Scientist: The target is superoxide dismutase, with this sequence: MAEYTLPDLDWDYGALEPHISGQINELHHSKHHATYVKGANDALAKLEEARAKDDHSAIVGHEKALAFNLAGHVNHCLWWKNLSPNGGDKPTGELAAAIDDAFGSFDKFRAQFTAAATTVQGSGWAALGWDSLGGKLLVFQVYDHQSNFPLGIVPCWCSTCGSTPSTCSTRMSRLTSPKHSGTWSTGRTSRSGMRPRPRKPRV

The starting minibinder is: ELSLEEFMRRHGENDEMDSYEFLDFLEEKGFDVEILEIQHLPGFNAMFRVRVNGRKYILDKFMGRFYLYLKQ

Structure prediction before any mutation:
């Protein structure tokens, strides 16, 4: 059964010209992201079949395919939401306050994020996420889509530069909404972007 | 002499080369290749806008295979 679907973008493929080609956005969304969605659903179907047959001989391959493809789907959902044809230069509200609290200032955050994005070796991402255990935002690097991810973090921004800080700065400057800083669930309150929580004992 | 289409059919499945190396391979086999622009994408991906024998394409490496899409 299909658990995941390819979400529509909030903007037309050509809306980011001249920064990103509309044809490239279409290939990236309709081919790359769609393949991660299909791969995640296929892995779930194979795991369901394995349970029904009580045959887990291919479990390692199935679980690896699930982790890779589902993470690819999640990261691309974040990617599209981090892009905006009408984005501002700096975050505001609760996200801006959390950035100041965690990193000292937006400029220090941007420097750290840019460094993380430009030094990712091989395939990977720099990401910003909420650590509910520590009650702060973190910047971290992810290899491929699913590796080196700190456990328990809710990612709210991710990017890769490949080679230049100016490319990363342009994409980071387009963050315009704090509601993507918190969760993947639906049905949010006005405070869902940042979720200050009591620290859990002993984790 | 291979057509570009036949070259891609024979050699496109290749997880050992990056896009620069693959374009060098095209040149080595007699295609006239020019990189016009590189668009960096998430996951340390890049799509290359290229000209091959006078025509514009997008080169995309995805899951161990190279693709050339004619530029619209």
């Amino acid at each position: 059964m299909a658990e995941y679907t390819l979400p529509d973008l909030d903007w037309d493929y050509g809306a980011l010209e001249p920064h990103i080609s509309g044809q490239i956005n279409e290939l990236h969304h309709s081919k790359h992201h769609a393949t991660y969605v299909k791969g995640a659903n296929d892995a779930l179907a194979k795991l369901e079949e394995a349970r029904a047959k009580d045959d887990h001989s291919a479990i390692v391959g199935h679980e690896k395919a699930l982790a890779f493809n589902l993470a690819g789907h999640v990261n691309h959902c974040l990617w599209w939401k981090n892009l905006s044809p009408n984005g501002g230069d700096k975050p505001t509200g609760e996200l801006a306050a959390a950035i100041d609290d965690a990193f000292g200032s937006f400029d220090k955050f941007r420097a750290q994020f840019t460094a993380a994005a430009t030094t990712v070796q091989g395939s990977g991402w720099a990401a910003l996420g909420w650590d509910s255990l520590g009650g702060k935002l973190l910047v971290f690097q992810v290899y491929d889509h699913q590796s080196n991810f700190p456990l328990g973090i809710v990612p709210c921004w991710c990017s890769t530069c490949g080679s230049t800080p100016s490319t990363c700065s342009t994409r980071m400057s387009r963050l315009t909404s704090p509601k993507h800083s918190g969760t993947w669930s639906t049905g949010r309150t006005s405070r869902s972007g940042m979720r200050p929580r009591p620290r859990k004992p002993r984790v | 002499e291979l057509s570009l289409e036949e070259f891609m059919r024979r050699h496109g499945e290749n997880d050992e080369m990056d896009s620069y190396e693959f374009l060098d391979f095209l040149e080595e086999k007699g295609f006239d290749v020019e990189i016009l622009e590189i668009q960096h994408l998430p996951g340390f991906n890049a799509m290359f806008r290229v000209r091959v024998n006078g025509r514009k394409y997008i080169l995309d490496k995805f899951m161990g295979r190279f693709y050339l899409y004619l530029k619209q």

Colleague: Every structure and binding outcome here is a computed prediction, not a measurement.

Scientist: The first mutant changes the binder by Q39D, M47K and D60N. Q39 rests against target I20 and I24, M47 against target I24, L27 and H28, and D60 forms a salt bridge with target K31 and a hydrogen bond to H32. Gain, loss or neutral?

Colleague: A large predicted loss, so the starting design remains the reference. No reliable pose emerges. Placing charges against a hydrophobic patch may be costly, but the three substitutions can't be separated.

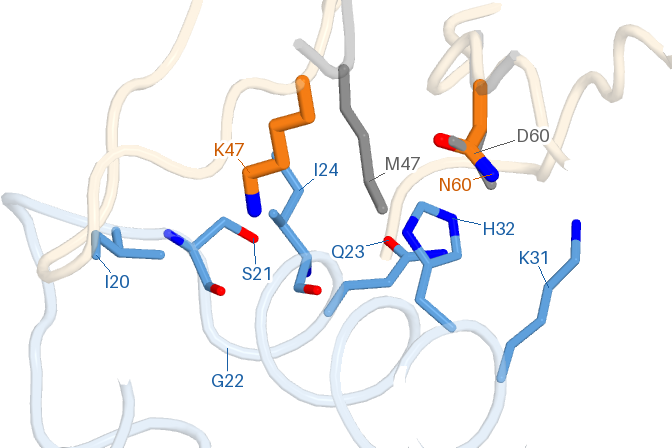
M47K and D60N overlaid on the earlier pose near target I24, K31 and H32, with old side chains gray, new ones orange and target residues blue. Each close-up shows one of several predicted models, with close polar atoms joined by dashes; the text follows the consensus of the predictions, so the two can differ.

Scientist: Binder F62, on the third strand, touches target H32, T35 and Y36, and M63, in the following loop, touches the last two. How do F62L and M63R affect affinity?

Colleague: Predicted affinity increases, and this mutant becomes the reference. L62 lies against target K31, H32 and T35, while R63 touches T35 and hydrogen-bonds to target N69. The binder shifts, giving up its D60 salt bridge and some packing. A smaller side chain beside a long polar one may fit these helices better, though neither earns the credit alone.

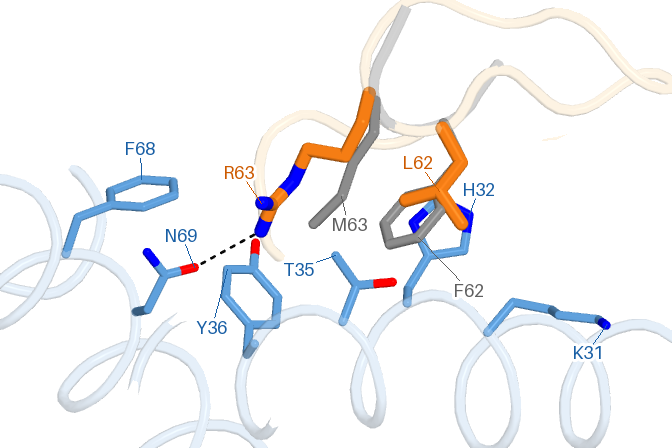
F62L and M63R near target K31, H32, T35 and N69, with the old binder overlaid on the new pose.

Scientist: Binder D24 pairs with target R197, F44 touches target S123, and D60 hydrogen-bonds to target H32. Is the effect of D24E, F44L and D60K positive, negative or null?

Colleague: Strongly negative in the prediction, with no trustworthy pose. D60K puts a positive charge near target K31, so repulsion is plausible, although the other substitutions may contribute.

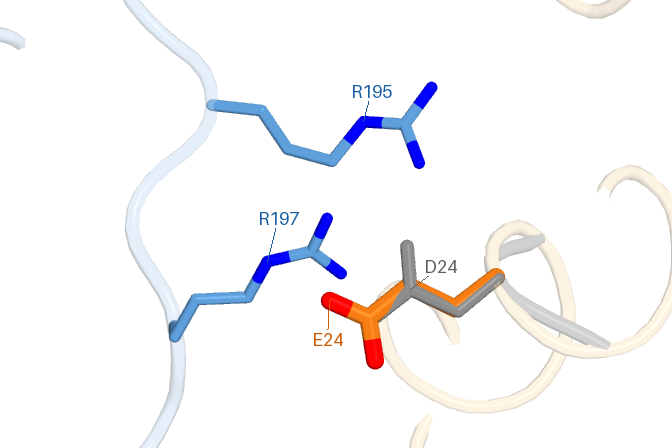
D24E overlaid on the earlier pose, beside target R195 and R197.

Scientist: Binder H11, in the first helix, and H40, on the first strand, have no stable target contacts. Should H11Y with H40Y be avoided?

Colleague: Not necessarily; predicted binding is about the same, and the reference stays. Y11 makes no lasting contact and Y40 only grazes target P196, which may be why the larger rings matter little.

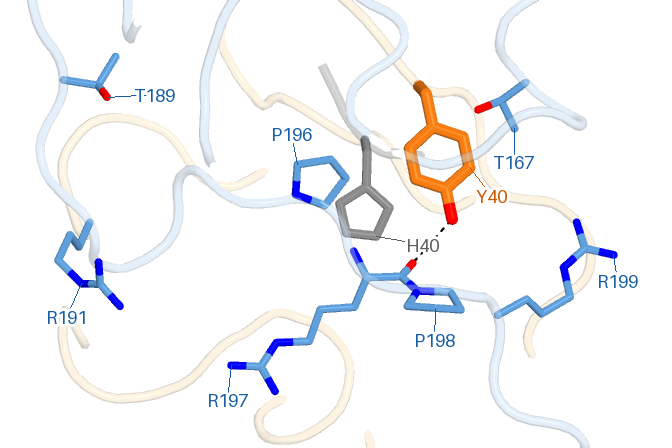
H40Y with target T189, P196 and R197.

Scientist: Binder E16 sits in a loop without a steady partner, and Q39 touches target I24. In which direction do E16R and Q39E push binding?

Colleague: Downward, as modelled. R16 finds no partner, E39 still touches target I24, and binder F44 picks up target F68. An acid may be a poor neighbor for that isoleucine, which would also fit the earlier mutant containing Q39D.

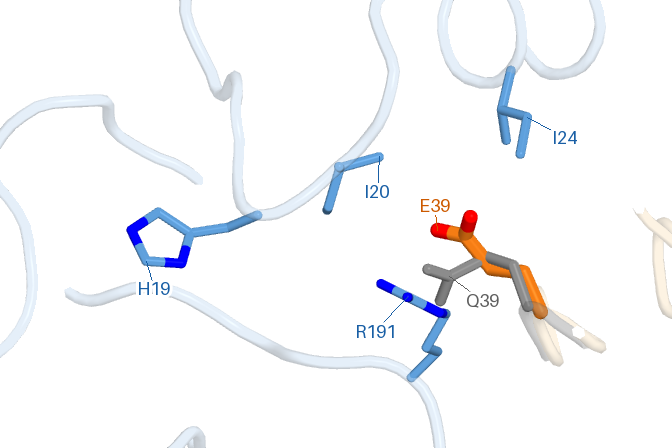
Q39E with target H19, I20 and I24.

Scientist: Binder H40 has no regular contact, F44 meets target S123, and L62 meets target K31, H32 and T35. What happens if we go with H40Y, F44S and L62F?

Colleague: Predicted binding gets weaker. S44 still meets target S123, but F62 reaches only H32 and T35, and other contacts rearrange. The returning phenylalanine may fit this helix less well than leucine, though it isn't tested alone.

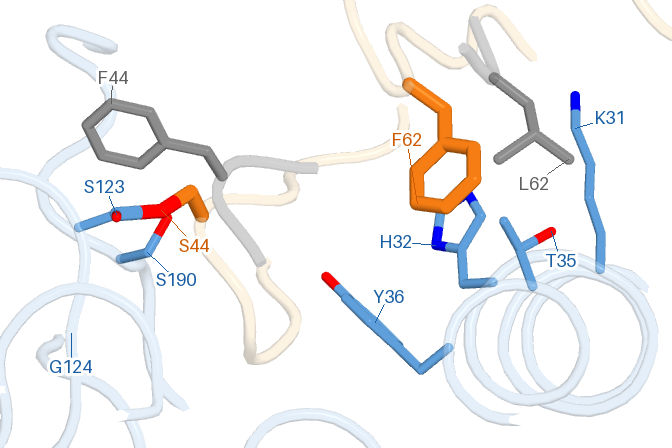
F44S and L62F with target K31, H32, T35 and S123.

Scientist: Binder E27, in the second helix, has no stable contact, while L62 has those same helix partners. How would you label E27D with L62I?

Colleague: A large predicted loss. D27 remains unengaged, and I62 keeps target K31 and H32 but loses T35. Isoleucine branches closer to the backbone than leucine, so I suspect shape matters here as well as hydrophobicity.

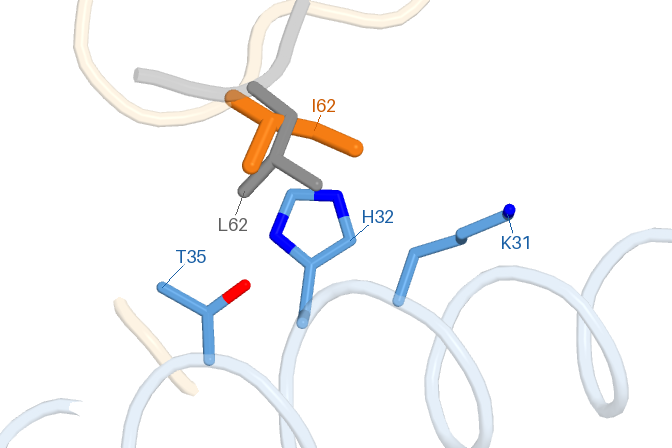
L62I with target K31, H32 and T35.

Scientist: Binder E16 lacks a steady partner, D60 hydrogen-bonds to target H32, and Y69 leans on target L27. What do E16L, D60P and Y69H do to affinity?

Colleague: Computed affinity falls sharply, and the pose is uncertain. Proline removes the hydrogen-bonding side chain and may distort the third strand, while histidine offers target L27 a less hydrophobic surface. Either could contribute.

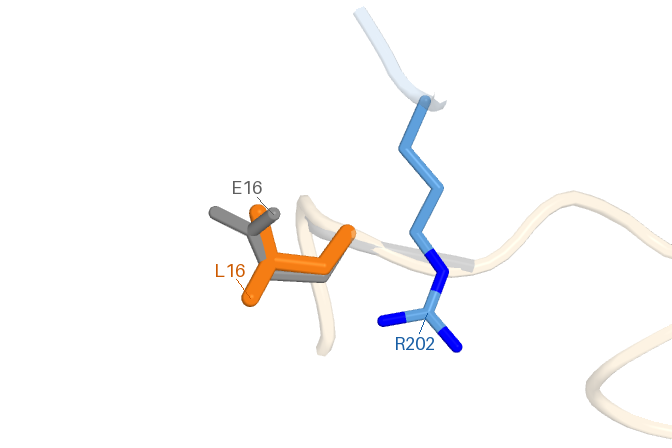
E16L overlaid on the earlier pose, with target R202.

Scientist: Binder I38 makes no consistent contact, and N45 both touches and hydrogen-bonds to target H32. Do I38W and N45Q come out positive, negative or null?

Colleague: Negative for predicted affinity. Q45 keeps both interactions, and W38 merely brushes target W184, G187, R188 and G193. The binder shifts, but these contacts don't explain the decline.

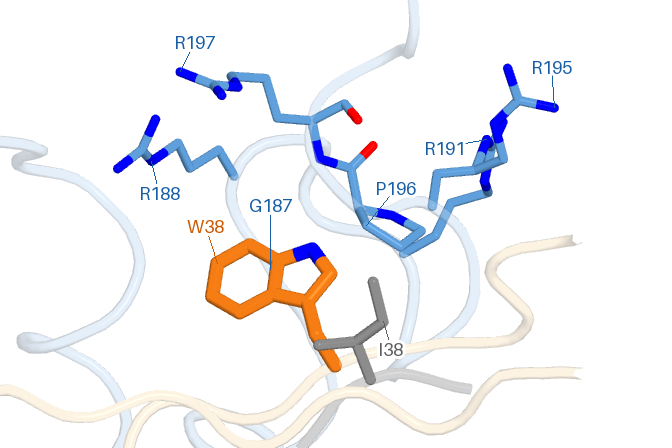
I38W with target G187, R188 and R191.

Scientist: Binder D24, in the second helix, forms a salt bridge with target R197, and E37, on the first strand, has no steady partner. Should we steer clear of D24Q with E37P?

Colleague: Yes, predicted binding drops steeply, leaving no dependable pose. Glutamine lacks the charge for that salt bridge, and proline could disrupt the strand leading to binder Q39 and L41.

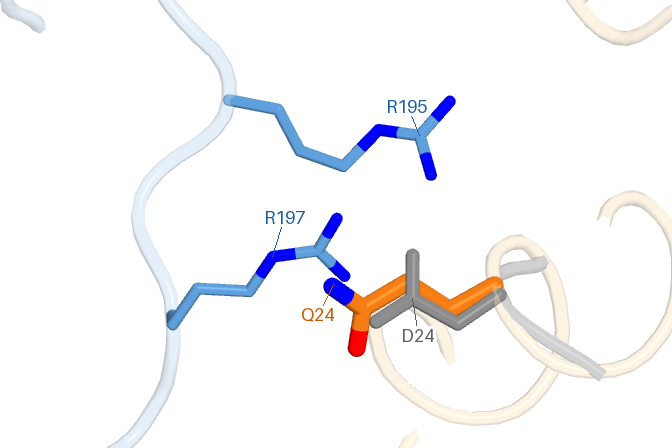
D24Q overlaid on the earlier pose, beside target R195 and R197.

Scientist: Binder N45 hydrogen-bonds to target H32, K61 grazes that histidine, and Y69 touches target L27. Which way do N45R, K61N and Y69I move binding?

Colleague: Far downward in the prediction. Yet R45 and I69 keep their partners, N61 loses only a glancing contact, and binder D60 regains its salt bridge to target K31. The contacts offer no clear reason.

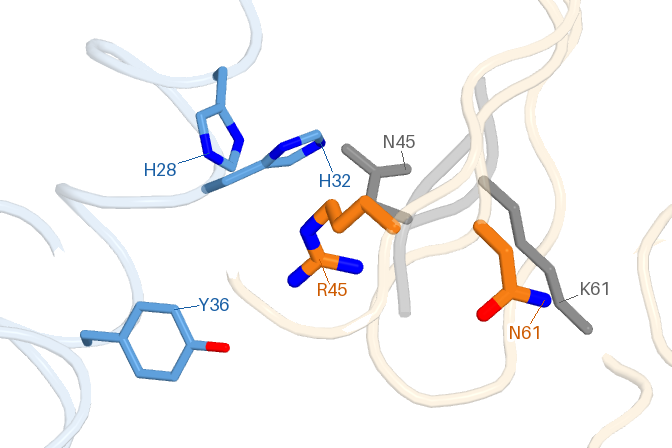
N45R and K61N with target H28, H32 and Y36.

Scientist: Binder L41 nestles against target I24 and H28, and L62 against target K31, H32 and T35. What happens with L41V and L62M?

Colleague: Binding is expected to get much weaker, and the binder can't be placed reliably. Valine may be too short, or methionine too flexible, even though both substitutions preserve hydrophobic character.

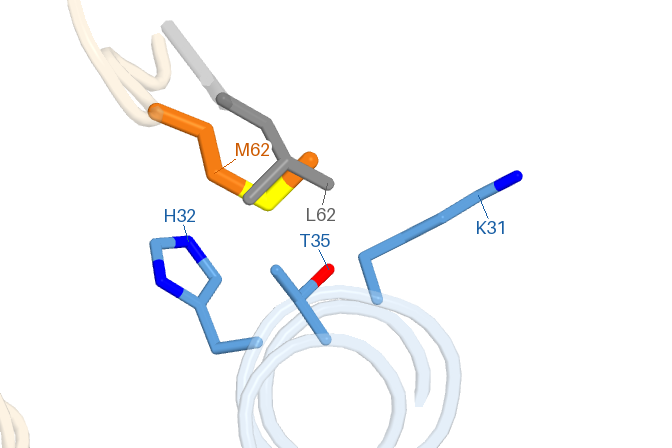
L62M with target K31, H32 and T35.

Scientist: Binder V33 has no stable target contact, L41 touches target I24 and H28, and Y69 touches target L27. Is the V33E, L41H and Y69Q mutant a gain, a loss or neutral?

Colleague: A large predicted loss, without a convincing pose. More polar side chains probably cover target I24 and L27 poorly, and glutamate could also unsettle the binder's first strand.

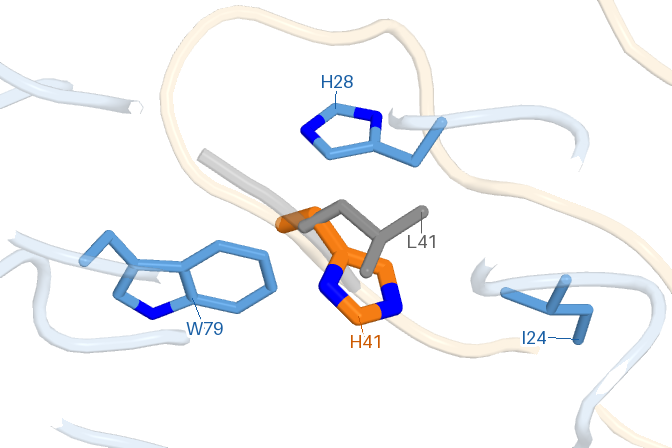
L41H overlaid on the earlier pose, near target I24, H28 and W79.

Scientist: Binder L23 lacks a steady target contact, G43 skims target Y36, S123 and H145, and I58 rests on target Q23 and L27. How does affinity respond to L23W, G43N and I58S?

Colleague: Predicted affinity decreases greatly, and no pose is well defined. Serine offers less packing surface, asparagine may strain a loop shaped around glycine, and tryptophan could crowd the fold. Their shares are unknown.

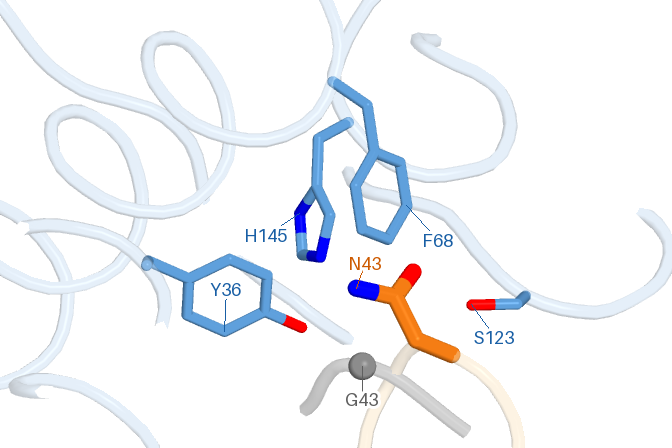
G43N overlaid on the earlier pose, near target Y36, S123 and H145.

Scientist: Binder E21 and H40 have no regular partners, while F44 touches target S123. Is the net effect of E21D, H40Y and F44S positive, negative or null?

Colleague: Roughly null for predicted affinity, so the reference stays. Binder D21 and D18 form salt bridges with target R197, Y40 settles against target T189, S190, M194 and P196, and S44 hydrogen-bonds to target S123. Perhaps the cost of shedding water offsets these added contacts.

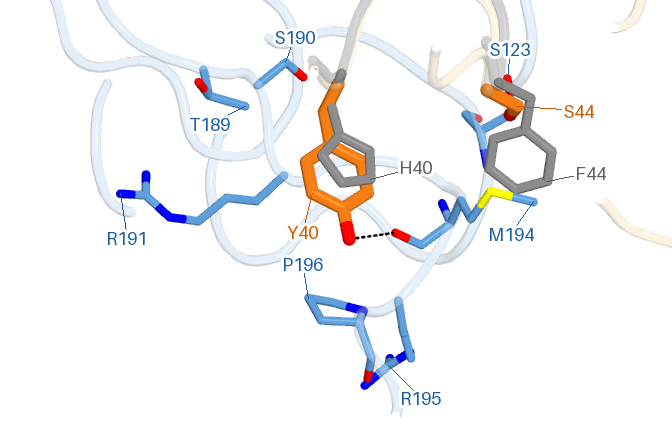
F44S and H40Y with target S123, T189, S190, M194 and P196.

Scientist: In the reference, binder H40 and fourth-strand Y67 lack steady contacts, and F44 touches target S123. Should the combination of H40Y, F44S and Y67D be avoided?

Colleague: No, it boosts predicted binding and becomes the reference. S44 hydrogen-bonds to target S123, and binder Y69 gains packing against target K31 as the pose shifts. Neither Y40 nor D67 has a stable contact. The other mutants carrying both H40Y and F44S don't improve, so Y67D may help indirectly, but each has its own third substitution, which leaves the credit uncertain.

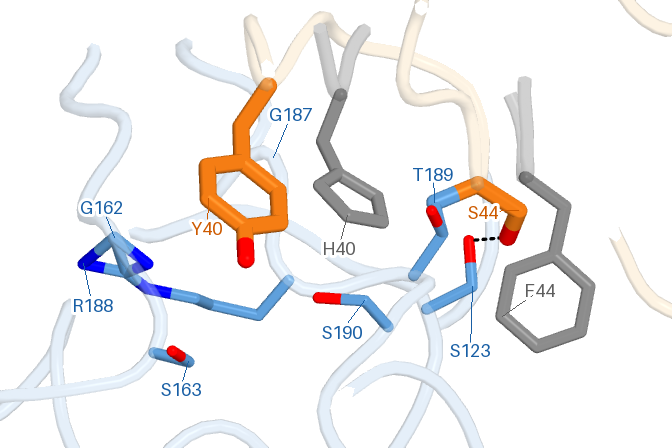
F44S and H40Y with target S123, R188, T189 and S190.

Scientist: Which design is best overall?

Colleague: That one, carrying H40Y, F44S, F62L, M63R and Y67D. It is predicted to bind far better than the start, with a confidently modelled interface: ELSLEEFMRRHGENDEMDSYEFLDFLEEKGFDVEILEIQYLPGSNAMFRVRVNGRKYILDKLRGRFDLYLKQ

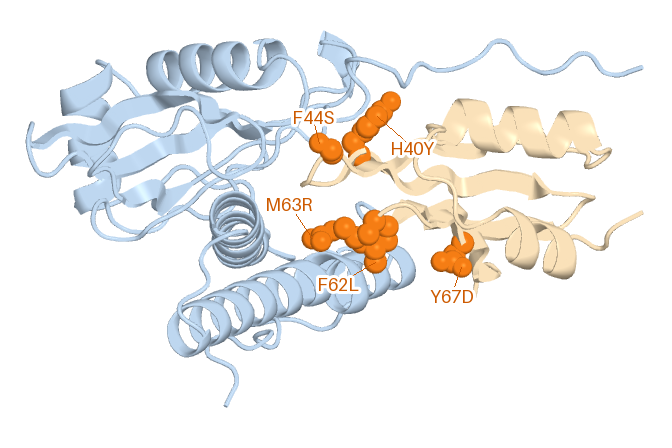
The whole final complex, with the target pale blue, the binder pale orange and side chains that differ from the start as orange spheres.

Scientist: What does this target want from a binder?

Colleague: The predictions favor a largely hydrophobic sheet face, with binder L41, M47, I58 and Y69 covering the target helix around I24, L27 and H28. Uncharged binder Q39 lies against target I20 and I24, and binder P42 tucks against target H28, H76, W79 and W125. At binder position 62, the favored designs have leucine, touching target K31, H32 and T35.

Hydrogen bonds surround that packing: binder S44 to target S123, binder N45 and D60 to target H32, binder R63 to target N69, and backbone bonds linking binder L70 and Q72 with target Q23. Binder Y20 also rests on target R197.

The predictions disfavor mutants that put charges at binder positions 39 or 47, shorter or more polar residues at 41, 58 or 69, or prolines in the strands, as well as those replacing D24, G43, D60 or L62. Each of those warnings comes from combined substitutions, so it is firmer for the combination than for any single position.